User: How can a small helical protein grip a site made of strands and loops, where oily aromatic side chains lie among charged groups and backbone amides? The target is a DUF1579 domain-containing protein from Qipengyuania, possibly just one domain of it.

Target sequence: MITTSIALLFLQAASTDAPQPATPPPPPPRCEGENYEAFDFWVGEWQVTPAAGGDPIADSRIEKVSANCAIRETWMPYRGGHGTSLSAYDPQTNNWHQLWVGARPGRVFFDGGPHEGKMILTGYWGKDAQGNSQLVRMTYSVQGDGSVRQYGQASVDHGQTWTDSFDLIYRRKDAAE

Starting minibinder, 63 residues: MSFLERLAKALDKLFPGKEFTPEEAAAFMRKHKDYLLGNIEFMLLSQPRTREESDELYDIFEE

Here is the predicted structure of the unmutated complex.
């Protein structure tokens, strides 16, 4: 009786201080949920036209890549050089980032995130005619017909004032009539 | 209106107080193509145009 009680006490004390049986390690974090999915509306196969009209100017393929941790655009204009971007949510900064590399020297880094159902990405891109650095703000939004607008604005006073820049409509290739 | 005339008018909006002839607009764009590709070309991407007009625009950039 006493020996059994002592062994049980040692087992209970060892069990309470001993490591629990190893729980399985948690599964690796996945790139899912609202933060990662905020730009999913841009995923697709698109034909791109200036917002004011005219003929289409490019095809664009936009894919989830890297186990859904990033979105890649392949920009394929009918004239001019192709480009590539990689857009991703970074949980360490709670921001979205995009790297754009076109067919010309240099690259552009954008930073931003979702705002009221739109994606807003901002970064320095080039200079104006007077040599001032140009801050570009891109606003991506879903239109009533399911198209996606990419509306560009530029600032030469570091975001104090803005003027219109590029303005593009992405239309799904299989949705065109 | 020819495409070069439309291009000259678009440049007039970007550079108020300058009036470009079509030939001056083409020459300006050739001389400044690296700058224009990074700044002005983006604004011109919003311009409605035909396939033929797009070819003409990019031929200017490639000269």
């Amino acid at each position: 009786m006493i020996t059994t009680s002592i062994a049980l006490l040692f087992l209970q004390a060892a069990s309470t201080d001993a490591p629990q049986p190893a729980t399985p390690p948690p599964p690796p974090p996945r790139c899912e949920g609202e933060n990662y999915e905020a730009f999913d509306f841009w995923v697709g196969e698109w034909q791109v036209t200036p917002a004011a009209g005219g003929d289409p100017i490019a095809d664009s393929r936009i894919e989830k890549v890297s186990a859904n941790c990033a979105i890649r655009e392949t920009w394929m204009p009918y004239r001019g050089g192709h480009g590539t971007s990689l857009s991703a949510y970074d949980p360490q900064t709670n921001n979205w980032h995009q790297l754009w590399v076109g067919a010309r020297p240099g690259r552009v880094f954008f930073d931003g995130g979702p705002h009221e159902g739109k994606m807003i990405l901002t970064g320095y891109w080039g200079k104006d005619a007077q040599g001032n650095s140009q801050l570009v703000r891109m606003t991506y939004s879903v239109q009533g017909d399911g198209s996606v607008r990419q509306y560009g604005q530029a600032s030469v006073d570091h975001g104090q004032t803005w003027t219109d820049s590029f303005d593009l409509i992405y239309r799904r290739k299989d949705a065109a009539e | 209106m020819s495409f070069l005339e439309r291009l000259a008018k678009a440049l007039d909006k970007l550079f108020p107080g300058k009036e470009f002839t079509p030939e001056e607009a083409a020459a300006f764009m050739r001389k400044h193509k690296d700058y224009l590709l990074g700044n002005i070309e983006f604004m011109l991407l919003s311009q409605p145009r035909t396939r033929e007009e797009s070819d003409e625009l990019y031929d200017i950039f490639e000269e």

Advisor: Binding strips water from both surfaces, so nonpolar groups need a close fit and buried polar groups need new partners. All structures and outcomes here are computed, not measured, with each effect judged by comparing predicted interfaces. Replacements are always in the binder, and each variant is compared with the baseline, the best design so far.

User: What happens with Phe42 to Gln in helix 2 and Ser54 to Arg in helix 3?

Advisor: The modelled interface deteriorates. An aromatic ring becomes an amide and a small hydroxyl side chain becomes a long cation, but neither the start nor this variant docks reliably, so no contact explains it.

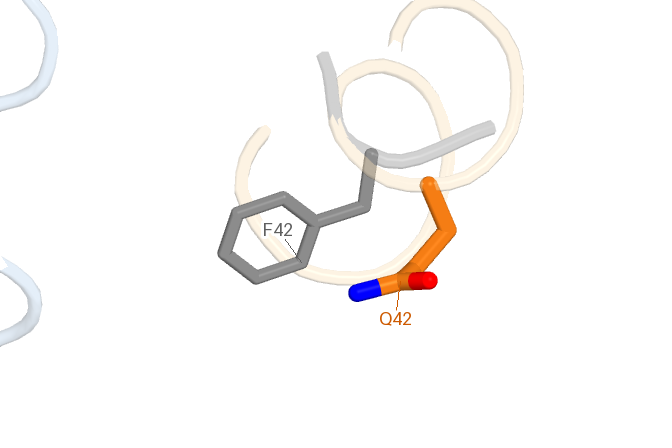
Phe42 to Gln, with no target residue near enough to draw; close-ups show old side chains gray, new ones orange and target residues blue. Here and below, any dashes link polar atoms that lie close in one sampled model; the discussion ignores those that don't recur across predictions.

User: And Asn39 to Tyr in helix 2, with Ser54 to Trp?

Advisor: These are expected to hurt. Both add aromatic bulk, yet the binder's placement stays uncertain, leaving the cause unclear. The start remains the baseline.

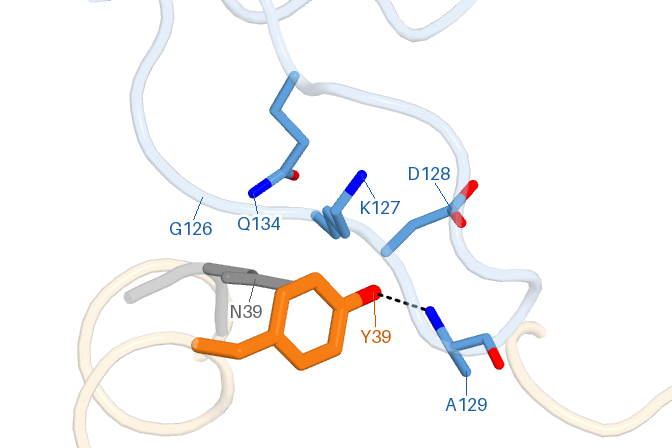
Asn39 to Tyr, with target Gly126 to Ala129 and Gln134.

User: What about Ile40 to Tyr in helix 2, with Arg49 to Phe in the following loop?

Advisor: The modelled interface improves greatly, and this becomes the baseline. A well-defined pose now appears. Tyr40 rests against target Gln134 and hydrogen-bonds to it, which isoleucine's side chain cannot do. Phe49 makes a backbone-to-backbone hydrogen bond with target Asp55. That bond needs no ring, so any benefit from phenylalanine may lie in shaping the loop. The credit belongs to the pair.

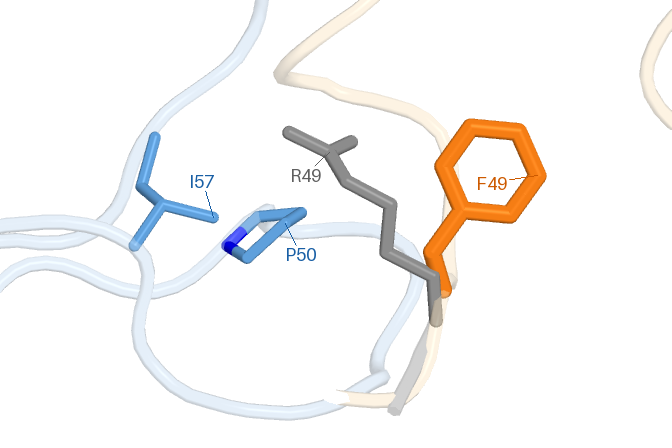
Arg49 to Phe, with target Pro50 and Ile57.

User: Suppose loop residue Pro48 becomes Met, and Glu52 in helix 3 becomes Val.

Advisor: The modelled interface deteriorates sharply, losing its defined pose. In the baseline, Pro48 nestles against target Ala52 and Gly53, while Glu52 sits unfavorably near the like charge of target Asp55. Any relief from removing that charge is outweighed, perhaps because methionine loosens the loop or valine suits a helix poorly.

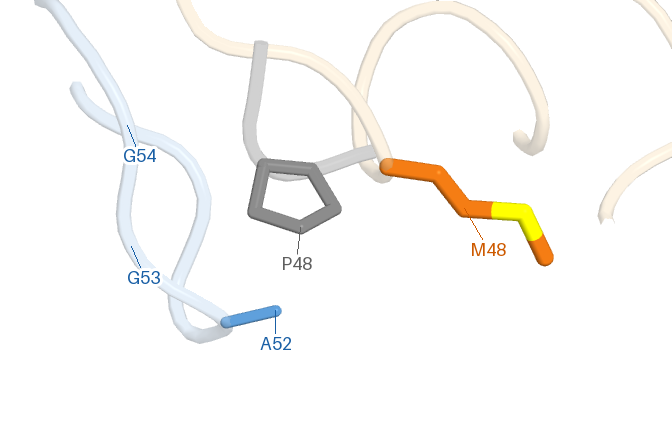
Pro48 to Met on the baseline pose, with target Ala52, Gly53 and Gly54.

User: How do Asn39 to Asp and Glu41 to Arg, both in helix 2, fare?

Advisor: They are expected to hurt badly. The baseline's Asn39 hydrogen-bonds to the backbone of target Lys127, and Glu41 forms a salt bridge with target Arg104. Aspartate lacks the amide's donor, and arginine would bring positive charge up to positive charge. Either could explain why no dependable pose remains.

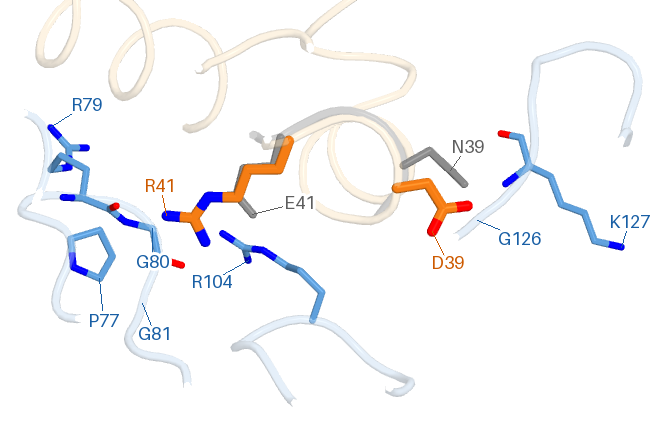
Asn39 to Asp and Glu41 to Arg on the baseline pose, with target residues including Arg104 and Lys127.

User: What of Tyr35 to His, also in helix 2, with Asn39 to Ser?

Advisor: The modelled interface deteriorates severely, and docking becomes uncertain. Tyr35 normally lies against target Asp128 and hydrogen-bonds to the backbone of Lys127, Asp128 and Ala129. Both replacements are polar but shorter, so they may not reach that stretch of backbone.

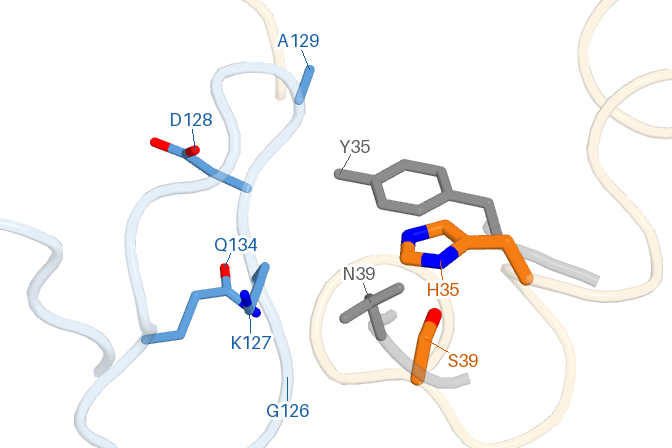
Tyr35 to His and Asn39 to Ser on the baseline pose, with target Gly126 to Ala129 and Gln134.

User: And Tyr40 to Asp, with Arg51 to Tyr in helix 3?

Advisor: Together they are expected to hurt greatly. The binder no longer settles in one place. Aspartate cannot supply the ring that meets target Gln134. Arg51 makes a backbone hydrogen bond to target Asp55 and lies along Asp55 and Tyr78, where a stiff, neutral tyrosine may fit less well.

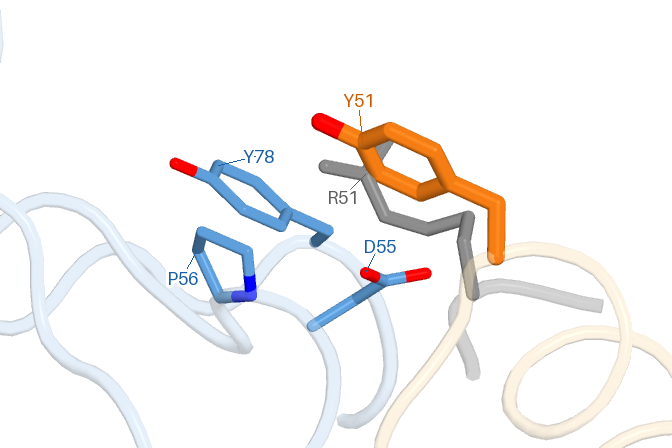
Arg51 to Tyr on the baseline pose, with target Asp55, Pro56 and Tyr78.

User: What about Arg51 to Lys and Tyr58 to Leu, both in helix 3?

Advisor: Again the modelled interface deteriorates sharply, with no reliable pose. Lysine keeps the charge but lacks arginine's flat guanidinium group. Leucine removes the ring that covers target Arg79 and Gly80. Flat shapes may matter here, though the two effects cannot be separated.

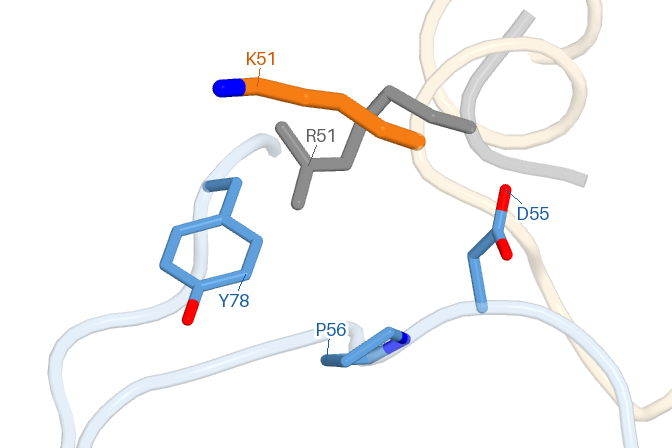
Arg51 to Lys on the baseline pose, with target Asp55, Pro56 and Tyr78.

User: How about Leu14 to Gln in helix 1, with Ser54 to Thr?

Advisor: These are expected to help, and both carry forward into a new baseline. Leu14 has no persistent target contact, and Gln14 only grazes target Gln134. Neither serine nor threonine at 54 touches the target consistently, so the contacts do not explain the gain.

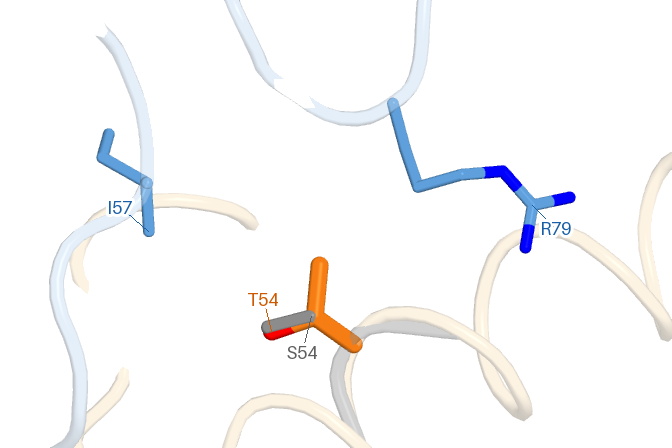
Ser54 to Thr, with target Ile57 and Arg79.

User: What follows from Leu37 to Ile in helix 2 and Glu52 to Asp?

Advisor: The modelled interface deteriorates greatly. Leu37 presses against target Arg104, whereas isoleucine, branching nearer the backbone, merely brushes Arg104 and Pro105. Asp52 no longer crowds target Asp55. Elsewhere, binder Tyr35 and Asn39 lose their hydrogen bonds to the Lys127 backbone. Asn39 turns to target Trp125 and Gln134, and Gln14 bonds to the backbone of target Asp164, but these gains evidently fall short.

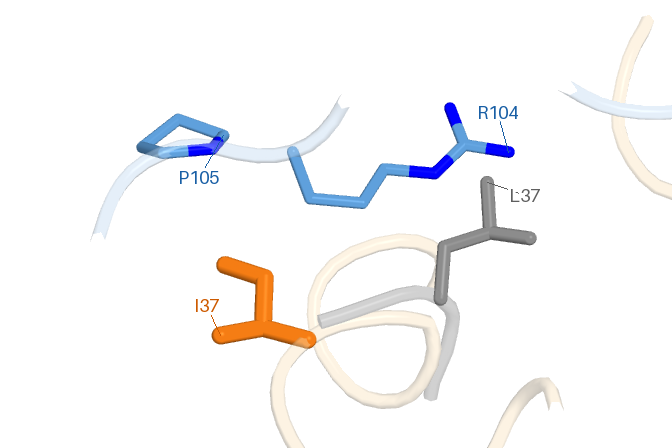
Leu37 to Ile, with target Arg104 and Pro105.

User: And Leu7 to Val in helix 1, with Phe42 to Gln?

Advisor: Expect this pair to hurt. Position 7 has no lasting target contact either way. Phe42 fits among target Trp75, Trp100, Trp125 and Phe166, while glutamine keeps only Trp125 and Phe166, probably filling this aromatic cluster poorly. The salt bridge to target Arg104 also passes from binder Glu41 to Asp34.

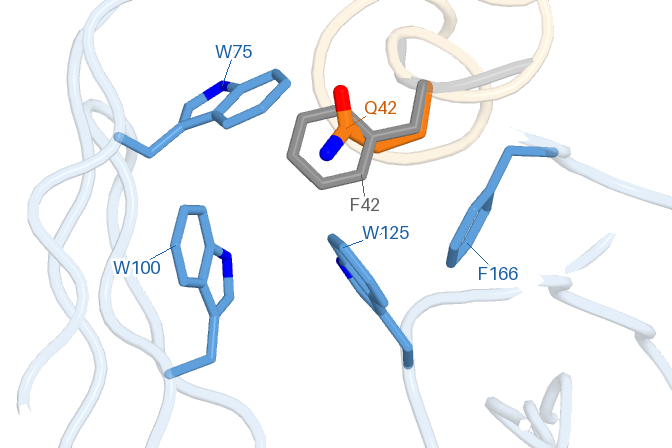
Phe42 to Gln, with target Trp75, Trp100, Trp125 and Phe166.

User: What about Glu41 to Asp, with Gln47 to Phe in the loop?

Advisor: The modelled interface deteriorates. One carbon shorter, Asp41 loses the bridge to target Arg104 and just skims Trp125. Binder Asp34 picks up the bridge, apparently without making good the loss. Phe47, like the glutamine, hardly meets target Pro50 and Gly53. Binder Phe15 also leaves target Ala129, and Tyr35 loses its bond to the Asp128 backbone.

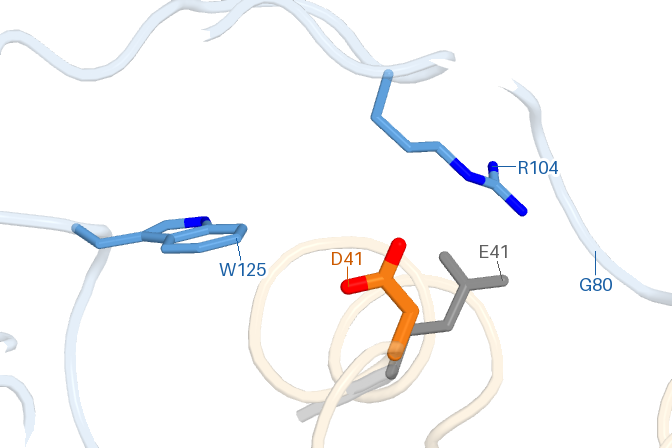
Glu41 to Asp, with target Gly80, Arg104 and Trp125.

User: Suppose Leu45 in helix 2 becomes Thr, and loop residue Thr50 becomes Val.

Advisor: That is expected to hurt considerably. Leu45 makes a hydrophobic contact with target Ile57, while the smaller, polar threonine only grazes Ile57 and Pro50. Position 50 stays marginal to target Asp55. Binder Tyr40 also loses target Gln134, and Ser46 its bond to the backbone of target Asp167, suggesting that helix 2 sits less snugly.

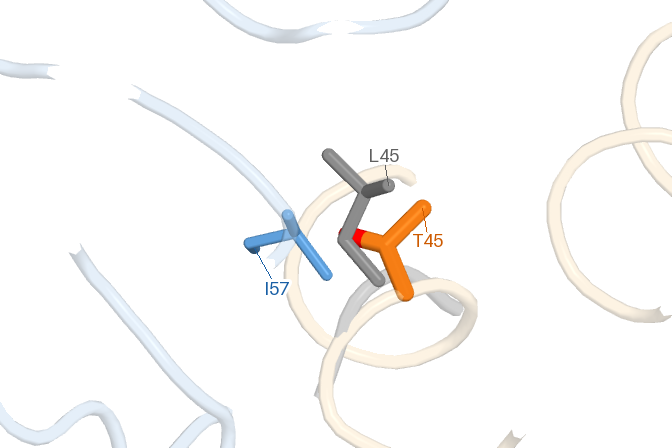
Leu45 to Thr, with target Ile57.

User: How do Tyr40 to Gln and Arg51 to Ser compare?

Advisor: The modelled interface deteriorates by a wide margin. Gln40 can hydrogen-bond in principle, but holds no steady contact with the target. Ser51 still touches target Asp55, without the backbone bond or the reach to Tyr78. The binder shifts, and Tyr35 loses its bonds to the target backbone from Lys127 to Ala129, so the larger side chains may help fix the whole pose.

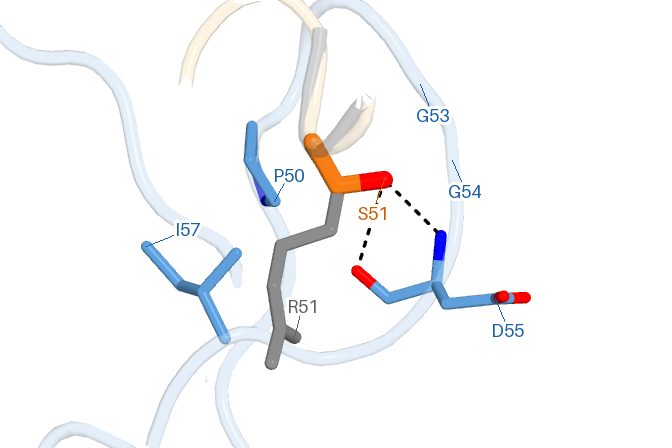
Arg51 to Ser, with target Pro50, Gly53 to Asp55 and Ile57.

User: And histidine in place of both Arg51 and Tyr58?

Advisor: The pair is expected to hurt greatly, and the predicted placement becomes unreliable. Histidine is flat but shorter than either and mostly neutral, so flatness alone seems insufficient against target Asp55, Tyr78, Arg79 and Gly80.

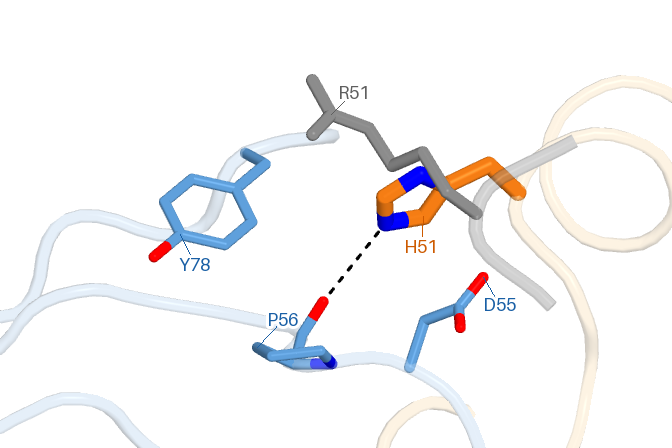
Arg51 to His, with target Asp55, Pro56 and Tyr78.

User: What of Phe49 to Ser, with Glu62 to Asp in helix 3?

Advisor: The modelled interface deteriorates severely, leaving no settled pose. Serine could make the same backbone bond to target Asp55, so the ring may support the loop's shape. Alternatively, shortening Glu62 may break its salt bridge with target Arg79.

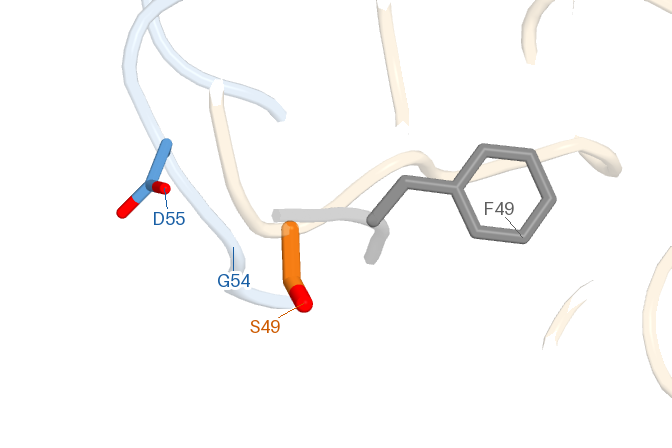
Phe49 to Ser on the baseline pose, with target Gly54 and Asp55.

User: What about Gly38 to Ser and Asn39 to Val in helix 2?

Advisor: The modelled interface is essentially unchanged, and the baseline stays. Gly38 only skims target Arg104 and Trp125, whereas Ser38 gains a backbone hydrogen bond to Trp125. Val39 gives up the Lys127 bond and lightly touches target Trp125 to Lys127 and Gln134, while binder Tyr35 loses its Asp128 bond. Gains and losses may cancel, but Asn39's bond is dispensable in this pairing.

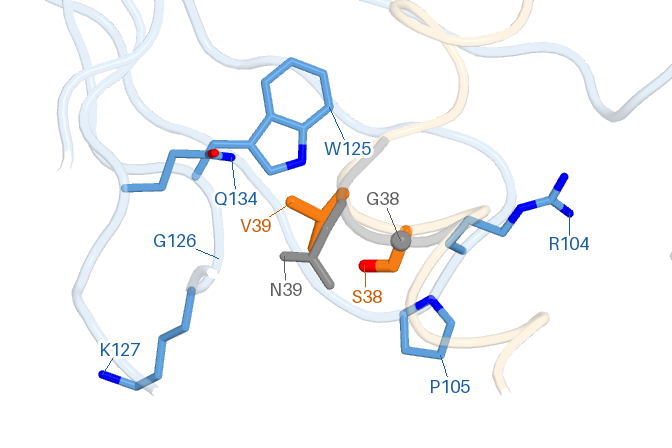
Gly38 to Ser and Asn39 to Val, with target Arg104, Pro105, Trp125 to Lys127 and Gln134.

User: And Leu45 to Phe, with Pro48 to Ala?

Advisor: These are expected to hurt badly. No trustworthy pose survives. Phenylalanine may be too bulky beside target Ile57, and alanine lacks the rigid ring that rests on target Ala52 and Gly53.

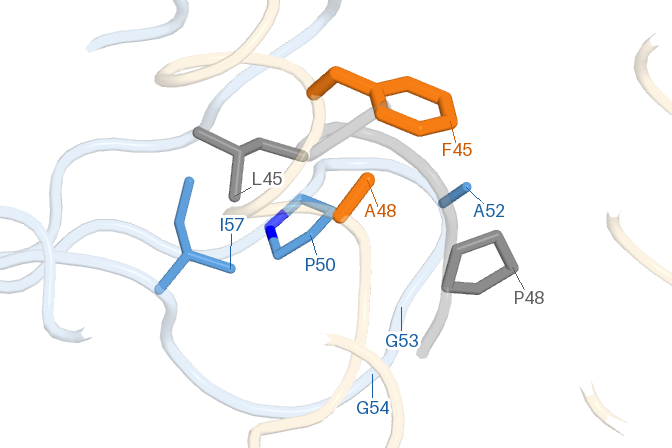
Leu45 to Phe and Pro48 to Ala on the baseline pose, with target Pro50, Ala52 to Gly54 and Ile57.

User: How do Asn39 to Leu and Ser46 to Asp in helix 2 fare?

Advisor: The modelled interface deteriorates sharply, and docking is uncertain. Ser46 tucks against target Phe166 and hydrogen-bonds to the Asp167 backbone, where aspartate would put a charge beside a ring and another acid. Leu39 cannot make the Lys127 bond, but neither can valine, so Asp46 is a plausible, unproven cause.

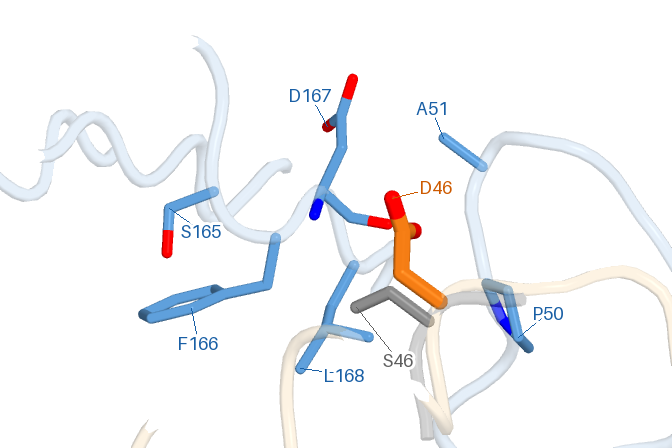
Ser46 to Asp, with target residues including Ser165, Phe166 and Asp167.

User: Which design is best overall?

Advisor: The one carrying Leu14 to Gln, Ile40 to Tyr, Arg49 to Phe and Ser54 to Thr. Its modelled interface is well defined and greatly improved over the start, though real binding is unknown.

Final sequence: MSFLERLAKALDKQFPGKEFTPEEAAAFMRKHKDYLLGNYEFMLLSQPFTREETDELYDIFEE

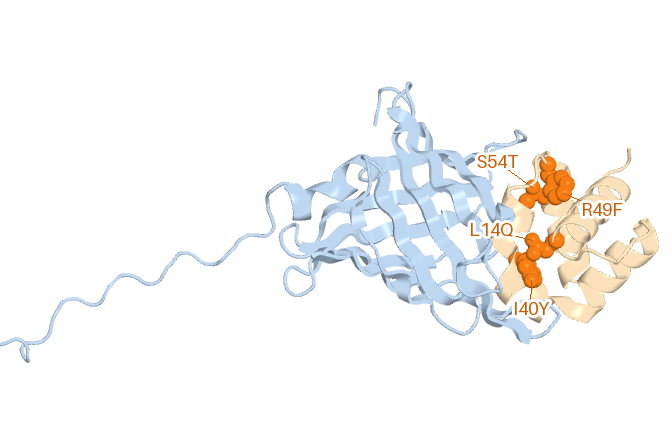
The final complex, with the target pale blue, the binder pale orange and changed side chains as orange spheres.

User: So what does this target want from a binder?

Advisor: Replacements come in pairs, so individual preferences are inferences. The predictions favor a helix 2 with Phe42 in the target's aromatic cluster, medium-sized Leu45 against Ile57, and small, neutral Ser46 by Phe166. Tyr35 and Tyr40 offer both rings and hydrogen bonds, to the target's Lys127 to Ala129 stretch and Gln134 respectively. Leu37 and the long acid Glu41 meet target Arg104.

Beyond that helix, they favor rigid Pro48 and aromatic Phe49 in the loop, Arg51 along target Asp55 and Tyr78, and Tyr58 over target Arg79 and Gly80. The binder's own Asp55, Asp59 and Glu62 form salt bridges with that Arg79.

They argue against shortening the contacting acids, reversing the charge at 41, shrinking the aromatic residues, resizing 45 or putting charge at 46. Even mild swaps, such as leucine to isoleucine or arginine to lysine, appear in variants predicted to bind much worse.